# Fitting a minibinder to a Pseudomonas metallopeptidase

This site mixes exposed backbone, histidines, acids and oily side chains. A binder must replace the water it strips from the polar groups while fitting closely over the nonpolar ones. The target is a peptidase M10 metallopeptidase domain-containing protein from Pseudomonas, and the binder is a 68-residue miniprotein. All structures and outcomes here are computed at the binding interface, not measured.

Target sequence: MRHAAWANNSASRQPLTLYLVLHNDTSHHGTQELRQDYFAWLIKDLESFTGRYVRLAFIRDVPGLTDFAYQSDDVDETYYAWKNRMDRYVIDNGLERNATTKYLLLTQNRINSKTLGASTDKSYTGIASLETFAIPAHELGHMLGGTHEAAEVI

Starting binder: ISVMEAKNPLEAMEDLVDALASSSGADSARLKAEVEELSREASQSGKSDDQIWIELWRLVLREIAEAR

Predicted starting complex, target first:
Amino acid sequence: MRHAAWANNSASRQPLTLYLVLHNDTSHHGTQELRQDYFAWLIKDLESFTGRYVRLAFIRDVPGLTDFAYQSDDVDETYYAWKNRMDRYVIDNGLERNATTKYLLLTQNRINSKTLGASTDKSYTGIASLETFAIPAHELGHMLGGTHEAAEVI
Amino acid sequence: ISVMEAKNPLEAMEDLVDALASSSGADSARLKAEVEELSREASQSGKSDDQIWIELWRLVLREIAEAR
């Protein structure tokens, strides 16, 4: 991220955009339920800490993306397979590729018996189960940390 | 890659402290000490693991934001 249009006349910072990619196995959750009951606390915290408006956008029911086979004992292989799939979708659909935009796969189940979520400090995507409220926030924290662009976002 | 394992909130948060402190100028060792103290106090008060984790998250993000 360099300069956003808001810098012309405004003190407001560019929004932090979080794309929540809903795995097909989460189909019993409504997006309004997730927004209000699951993510509201995280949004408030992030807005307070960053001084940015936080925009949630939902992606669901996309063949080849939301049916990704994430359950595996090989977490590294699975994470990078997911990242490849998410990267391709972002490019093909002209979605944002900048420091204030993150993509998080939300799943009903753990990746495996020991692993609740996965991300890297230098990427803009991760995997988080909905088992507890803490898991998406933990992965988002890693996606927000670890690079100079990420530090500017916070 | 960084993973959230099925482990206690303190371990999960300390992994995150290293990631967040690396780019912000915050003192990772000092933050971990604060996280450990808060975790101990919250556990002694009978808070659930989820409640503890959220308090640790807020402490860390606030400290990281103030360090910049």

Edits always refer to the binder. Each mutant is compared with the parent, the best design so far.

## E5K, L16D, A19I, S23F

Suppose E5K, L16D, A19I and S23F are introduced. What happens to binding?

Result: It is predicted to weaken greatly, so the parent stays. No reliable pose emerges. Binder L16 normally rests on target G141 and H142, where burying an aspartate could be costly, though any of the edits may contribute.

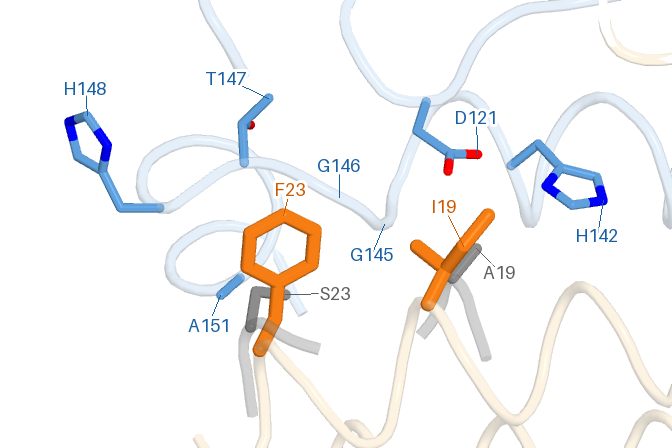
S23F and A19I, overlaid on the parent's pose near target H142, G146 and A151, with old side chains gray, new ones orange and target residues blue. Here and below, any dashes link polar atoms that lie close in one sampled model; the discussion ignores those that don't recur across predictions.

## M4Y, D15Q, S23Y, R68V

Are M4Y, D15Q, S23Y and R68V harmful or helpful?

Result: Neither, by prediction, and the parent stays. Binder Y4 keeps methionine's backbone hydrogen bonds to target L116 and G117, while Y23 and V68 find new partners, including target H148. Contacts with target A134 and W41 disappear, so gains and losses may cancel.

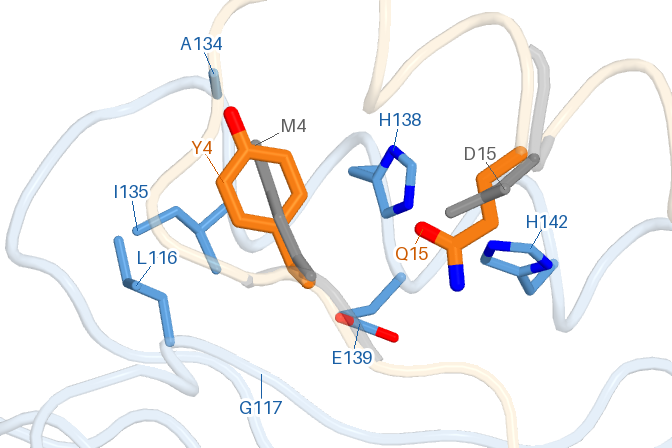
M4Y and D15Q beside target L116, G117, H138 and H142.

## A6D, L16F, S22R, A65G

Does adding A6D, L16F, S22R and A65G make a better, worse or equivalent binder?

Result: A worse one is predicted, and the edits are dropped. The mutant's placement is uncertain. The parent's A6 bonds to the backbone of target K114 and touches target L116, a nonpolar neighbor that may disfavor aspartate. Phenylalanine could also crowd binder position 16.

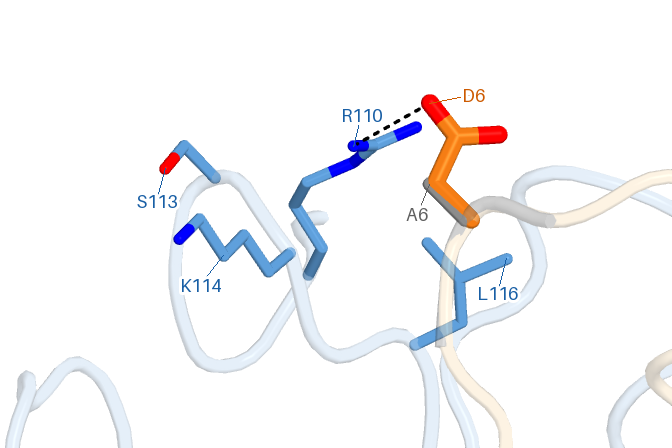
A6D near target R110, K114 and L116.

## S2G, A12T, D50L, R58N

What would S2G, A12T, D50L and R58N do to binding?

Result: It would probably fall sharply, so none is kept. The model settles on no pose. Asparagine cannot reproduce the salt bridge from binder R58 to target D45, and glycine may loosen the binder strand that pairs with target S119.

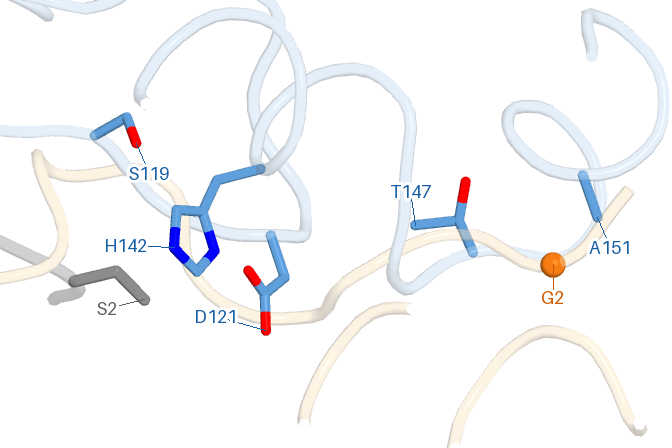
S2G, overlaid on the parent's pose beside target S119 and H142.

## S2Y, A19H, D50T, R58N

Do S2Y, A19H, D50T and R58N hurt or help?

Result: They are predicted to hurt, leaving the parent in place. With no dependable pose, the cause is open. The charge that pairs with target D45 is again removed, and rings replace the small binder residues S2 and A19, both close to target H142.

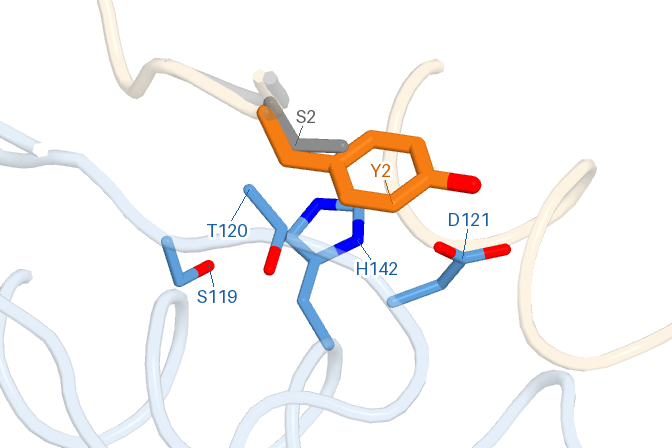
S2Y beside target S119, D121 and H142.

## L16S, S23T

Evaluate L16S with S23T: better, worse or equivalent?

Result: Worse, as modelled, and both are discarded. The mutant finds no convincing position. Binder S23 only grazes the target, so the likelier cause is serine's failure to cover target G141 and H142 as leucine does.

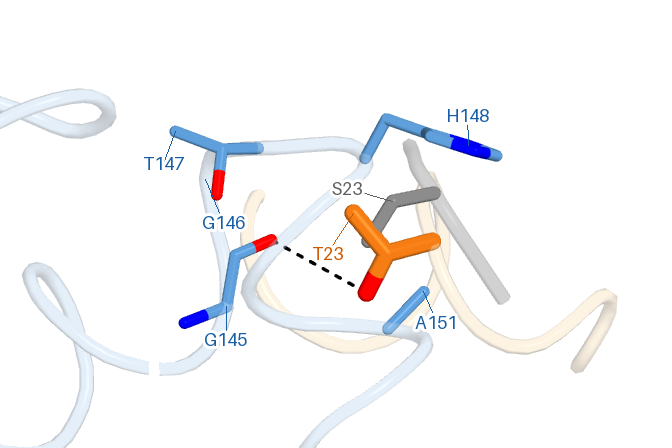
S23T near target G146, T147 and A151.

## L61M, R68E

Suppose the binder takes L61M and R68E. How does binding respond?

Result: Probably with little change, so the parent stays. Binder M61 lies against target F49, as leucine does. E68 removes a like-charge pairing with target R13 but gives up a hydrogen bond to target A151 and contact with target I154, perhaps an even trade.

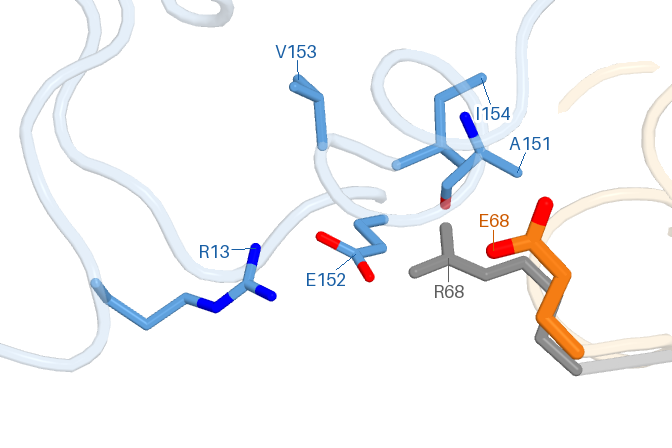
R68E near target R13, A151 and I154.

## E5D, D50E

Are E5D and D50E harmful or helpful?

Result: Neither, the prediction suggests, and they are not kept. Both preserve charge. Binder residue 5 still skims target K114 and L116, and residue 50 still meets target T132. Binder M4 loses its side-chain contact with target L116 at no evident cost.

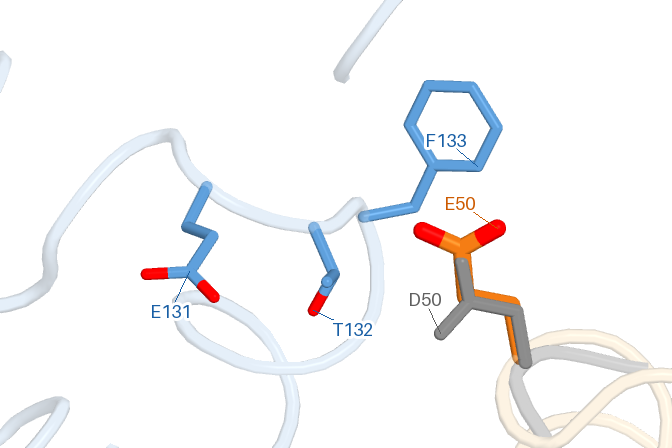
D50E beside target T132 and F133.

## E5D, A12P, L16F, R62E

With E5D, A12P, L16F and R62E, is the binder better, worse or equivalent?

Result: Far worse by prediction, so the parent stays. No trustworthy pose is found. Proline could distort the helix where the backbone of binder A12 bonds to target H138. The mutant also replaces L16 and R62, which lean on target H142 and F49 respectively.

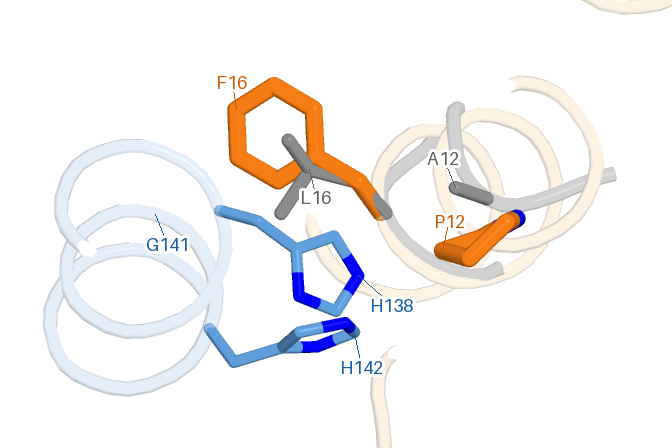
L16F and A12P near target H138, G141 and H142.

## S2A, M4Y

Suppose S2A and M4Y are introduced. What happens to binding?

Result: It likely improves, and this mutant becomes the parent. Both residues keep their backbone bonds to the target strand. Binder A2 still touches target H142, and Y4 fits among target L116, A134, I135 and H138, a space its ring may fill better than methionine. Elsewhere, binder S23 reaches target A151 and binder I64 reaches target F49. Neither edit is tested alone, so they share the credit.

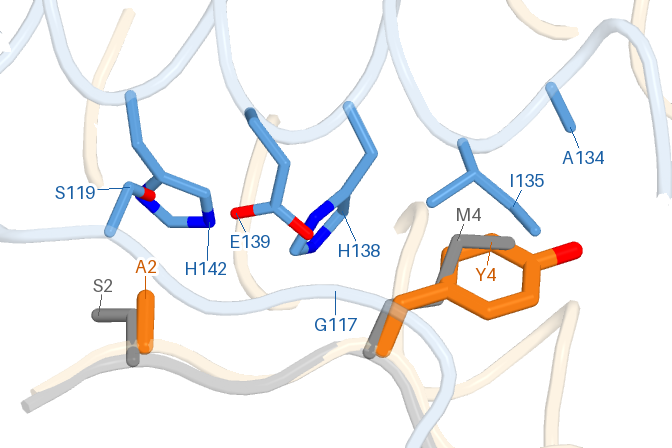
M4Y and S2A among target G117, S119, I135, H138 and H142.

## L20W, R68F

Do L20W and R68F hurt or help?

Result: Neither, as computed, and both are set aside. Binder W20 settles on target G145, and F68 nestles among target L16, R52 and L144. However, binder Y4 leaves target A134 and binder I64 leaves target F49. New contacts need not add up to a better interface.

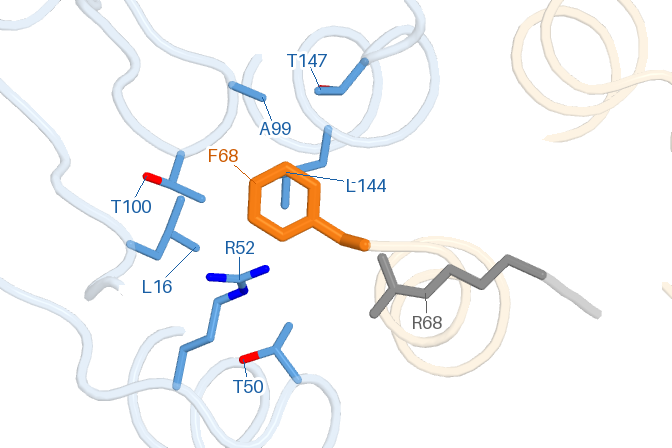
R68F among target L16, R52 and L144, with the parent overlaid on the new pose.

## Y4R, A12R

Evaluate Y4R with A12R: better, worse or equivalent?

Result: Much worse, the model predicts, so the parent stays. The complex has no reliable arrangement. Arginine at binder position 4 would bring charge into the largely nonpolar space by target L116 and I135, and a second arginine might crowd target H138.

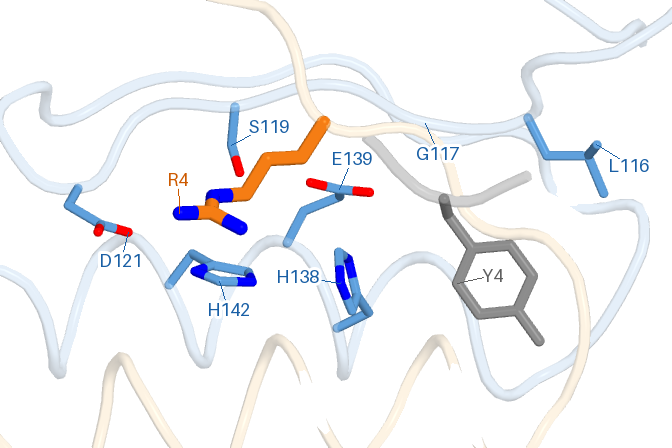
Y4R, overlaid on the parent's pose near target L116, H138 and E139.

## I1V, A65K

What would I1V and A65K do to binding?

Result: They would likely strengthen it, and both are carried forward. Binder V1 retains isoleucine's contacts with target D76, Y79 and Y80 and adds A118. Where alanine hardly reaches target F49, binder K65 lies against the ring and hydrogen-bonds to the backbone of target S48. Lysine's oily stem and polar tip plausibly suit this spot, though either edit could drive the gain.

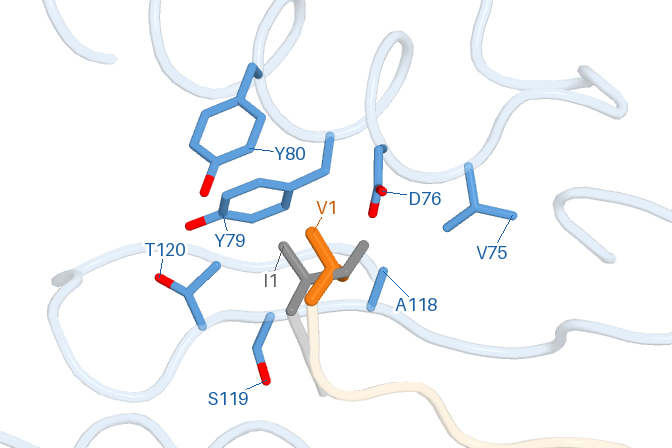
I1V among target D76, Y79, Y80 and A118.

## V3R, A6N, S23G, D50E

Are V3R, A6N, S23G and D50E harmful or helpful?

Result: Helpful, by prediction, making this the new parent. Binder R3 keeps valine's contact with target T115, adds V75 and forms a salt bridge with target D76. Binder N6 preserves the backbone bond to target K114 and meets R110 and L116. Binder E50 reaches target F133, while G23 lets go of target A150. The salt bridge is an attractive explanation, but it is not isolated.

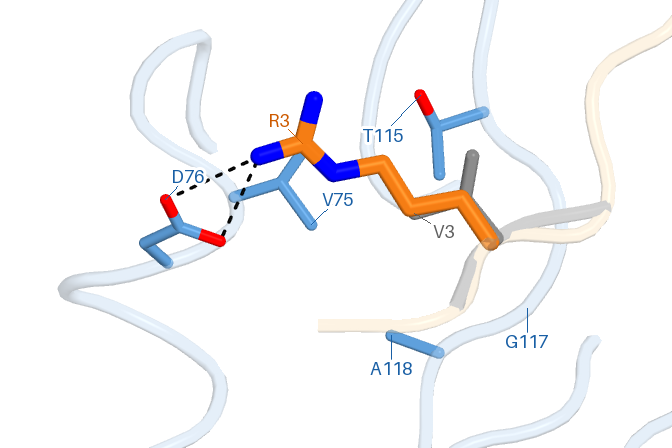
V3R beside target V75, D76 and T115.

## A2G, L61Y

Do A2G and L61Y make a better, worse or equivalent binder?

Result: A far worse one is predicted, and the parent stays. Binder G2 still bonds to target S119 but has no methyl group to touch target H142. Binder Y61 keeps target F49 while trading D45 for I154, and binder W57 loses target D45 and L46. A looser strand, a displaced helix or both may outweigh new bonds from binder D15 to the target's histidines.

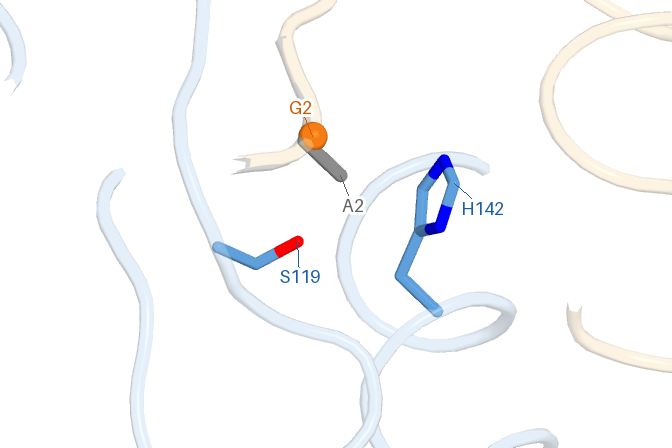
A2G beside target S119 and H142.

## L10A, A12N, D15P, I54L

Suppose L10A, A12N, D15P and I54L are introduced. How does binding respond?

Result: It is expected to improve greatly, and all are carried forward. Binder L54 adds target W41 to isoleucine's contact with F133, perhaps because its branching fits the rings better. Binder E50 gains a hydrogen bond to target T132. Binder N12 keeps the backbone bond to target H138, while A10 and P15 have little or no target contact. These modest changes do not fully explain so large a gain.

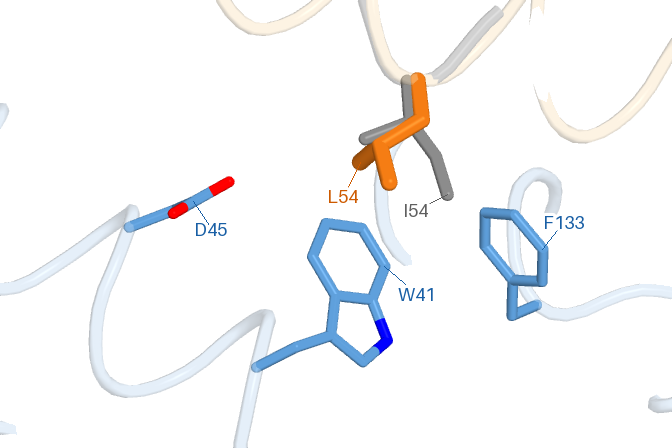
I54L beside target W41 and F133.

## E5Y, L16K

Do E5Y and L16K hurt or help?

Result: They are predicted to hurt badly, and neither is kept. Binder Y5, like glutamate, only brushes the target. Binder K16 gains a hydrogen bond to the backbone of target H138 but loses leucine's contact with H142, and bonds to target S113 and T132 vanish elsewhere. Burying lysine's charge may cost more than its new bond repays.

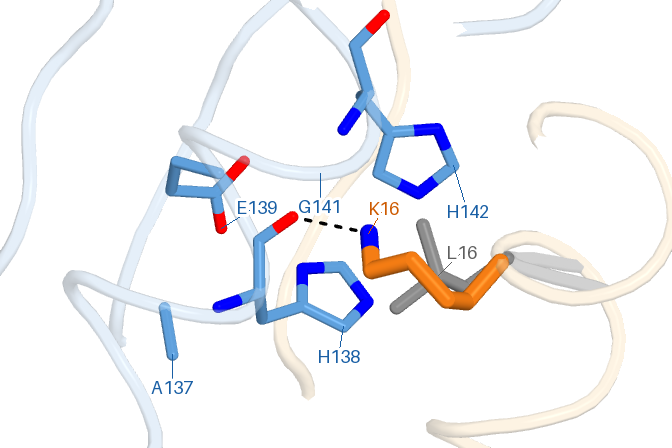
L16K beside target H138, G141 and H142.

## P15K, W57V, R58S, K65L

Evaluate P15K, W57V, R58S and K65L: better, worse or equivalent?

Result: Far worse, as modelled, so the parent stays. No credible pose remains. Valine cannot match the reach of binder W57 across target W41, L42, L46 and A137. The edits also remove the side chains that bond to target D45 and S48, so several anchors probably fail together.

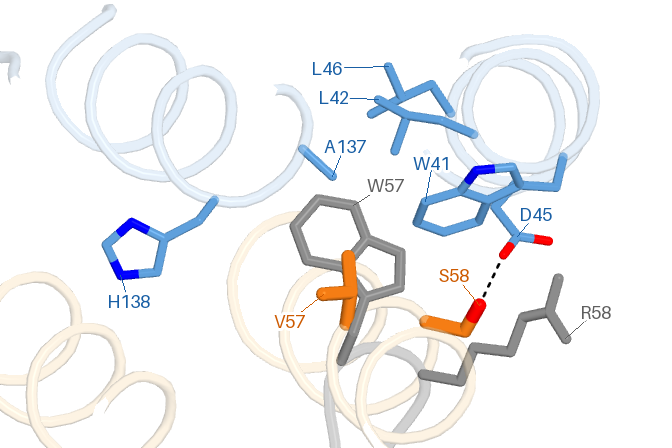
W57V and R58S near target W41, L42, D45 and L46.

## The final design

The best design carries I1V, S2A, V3R, M4Y, A6N, L10A, A12N, D15P, S23G, D50E, I54L and A65K. It is predicted to bind far better than the start, with a confidently modelled interface.

Final binder: VARYENKNPAENMEPLVDALASGSGADSARLKAEVEELSREASQSGKSDEQIWLELWRLVLREIKEAR

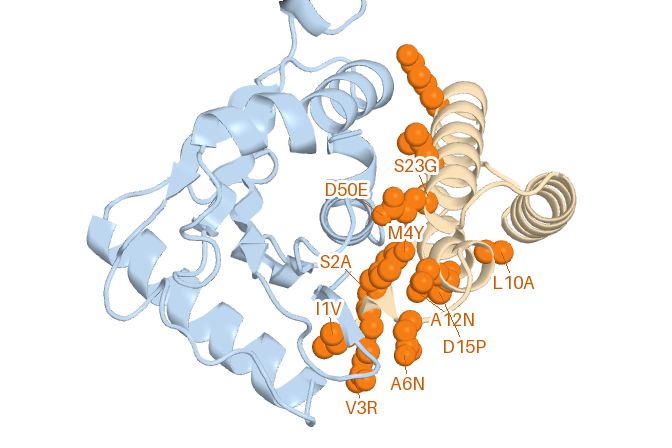
The final complex, with the target pale blue, the binder pale orange and side chains that differ from the start as orange spheres.

## What this target wants

The predictions favor a short binder strand paired with target L116, G117 and S119. Along it, they prefer a small side chain at position 2 against target H142, arginine at 3 near target D76, and tyrosine at 4 by target I135 and H138.

On the binder's helices, they favor leucine at 16 over target G141 and H142, and nonpolar W53, L54, W57 and L61 against the surface formed by target W41, F49, F133 and A137. Binder R58 supplies a positive charge for target D45, and K65 reaches the backbone of target S48. Binder position 68 appears tolerant.

The predictions discourage glycine or tyrosine at binder position 2, arginine at 4, and replacing L16, W57 or R58. Every mutant with such an edit fares worse, although each carries other edits too, so these preferences remain inferences.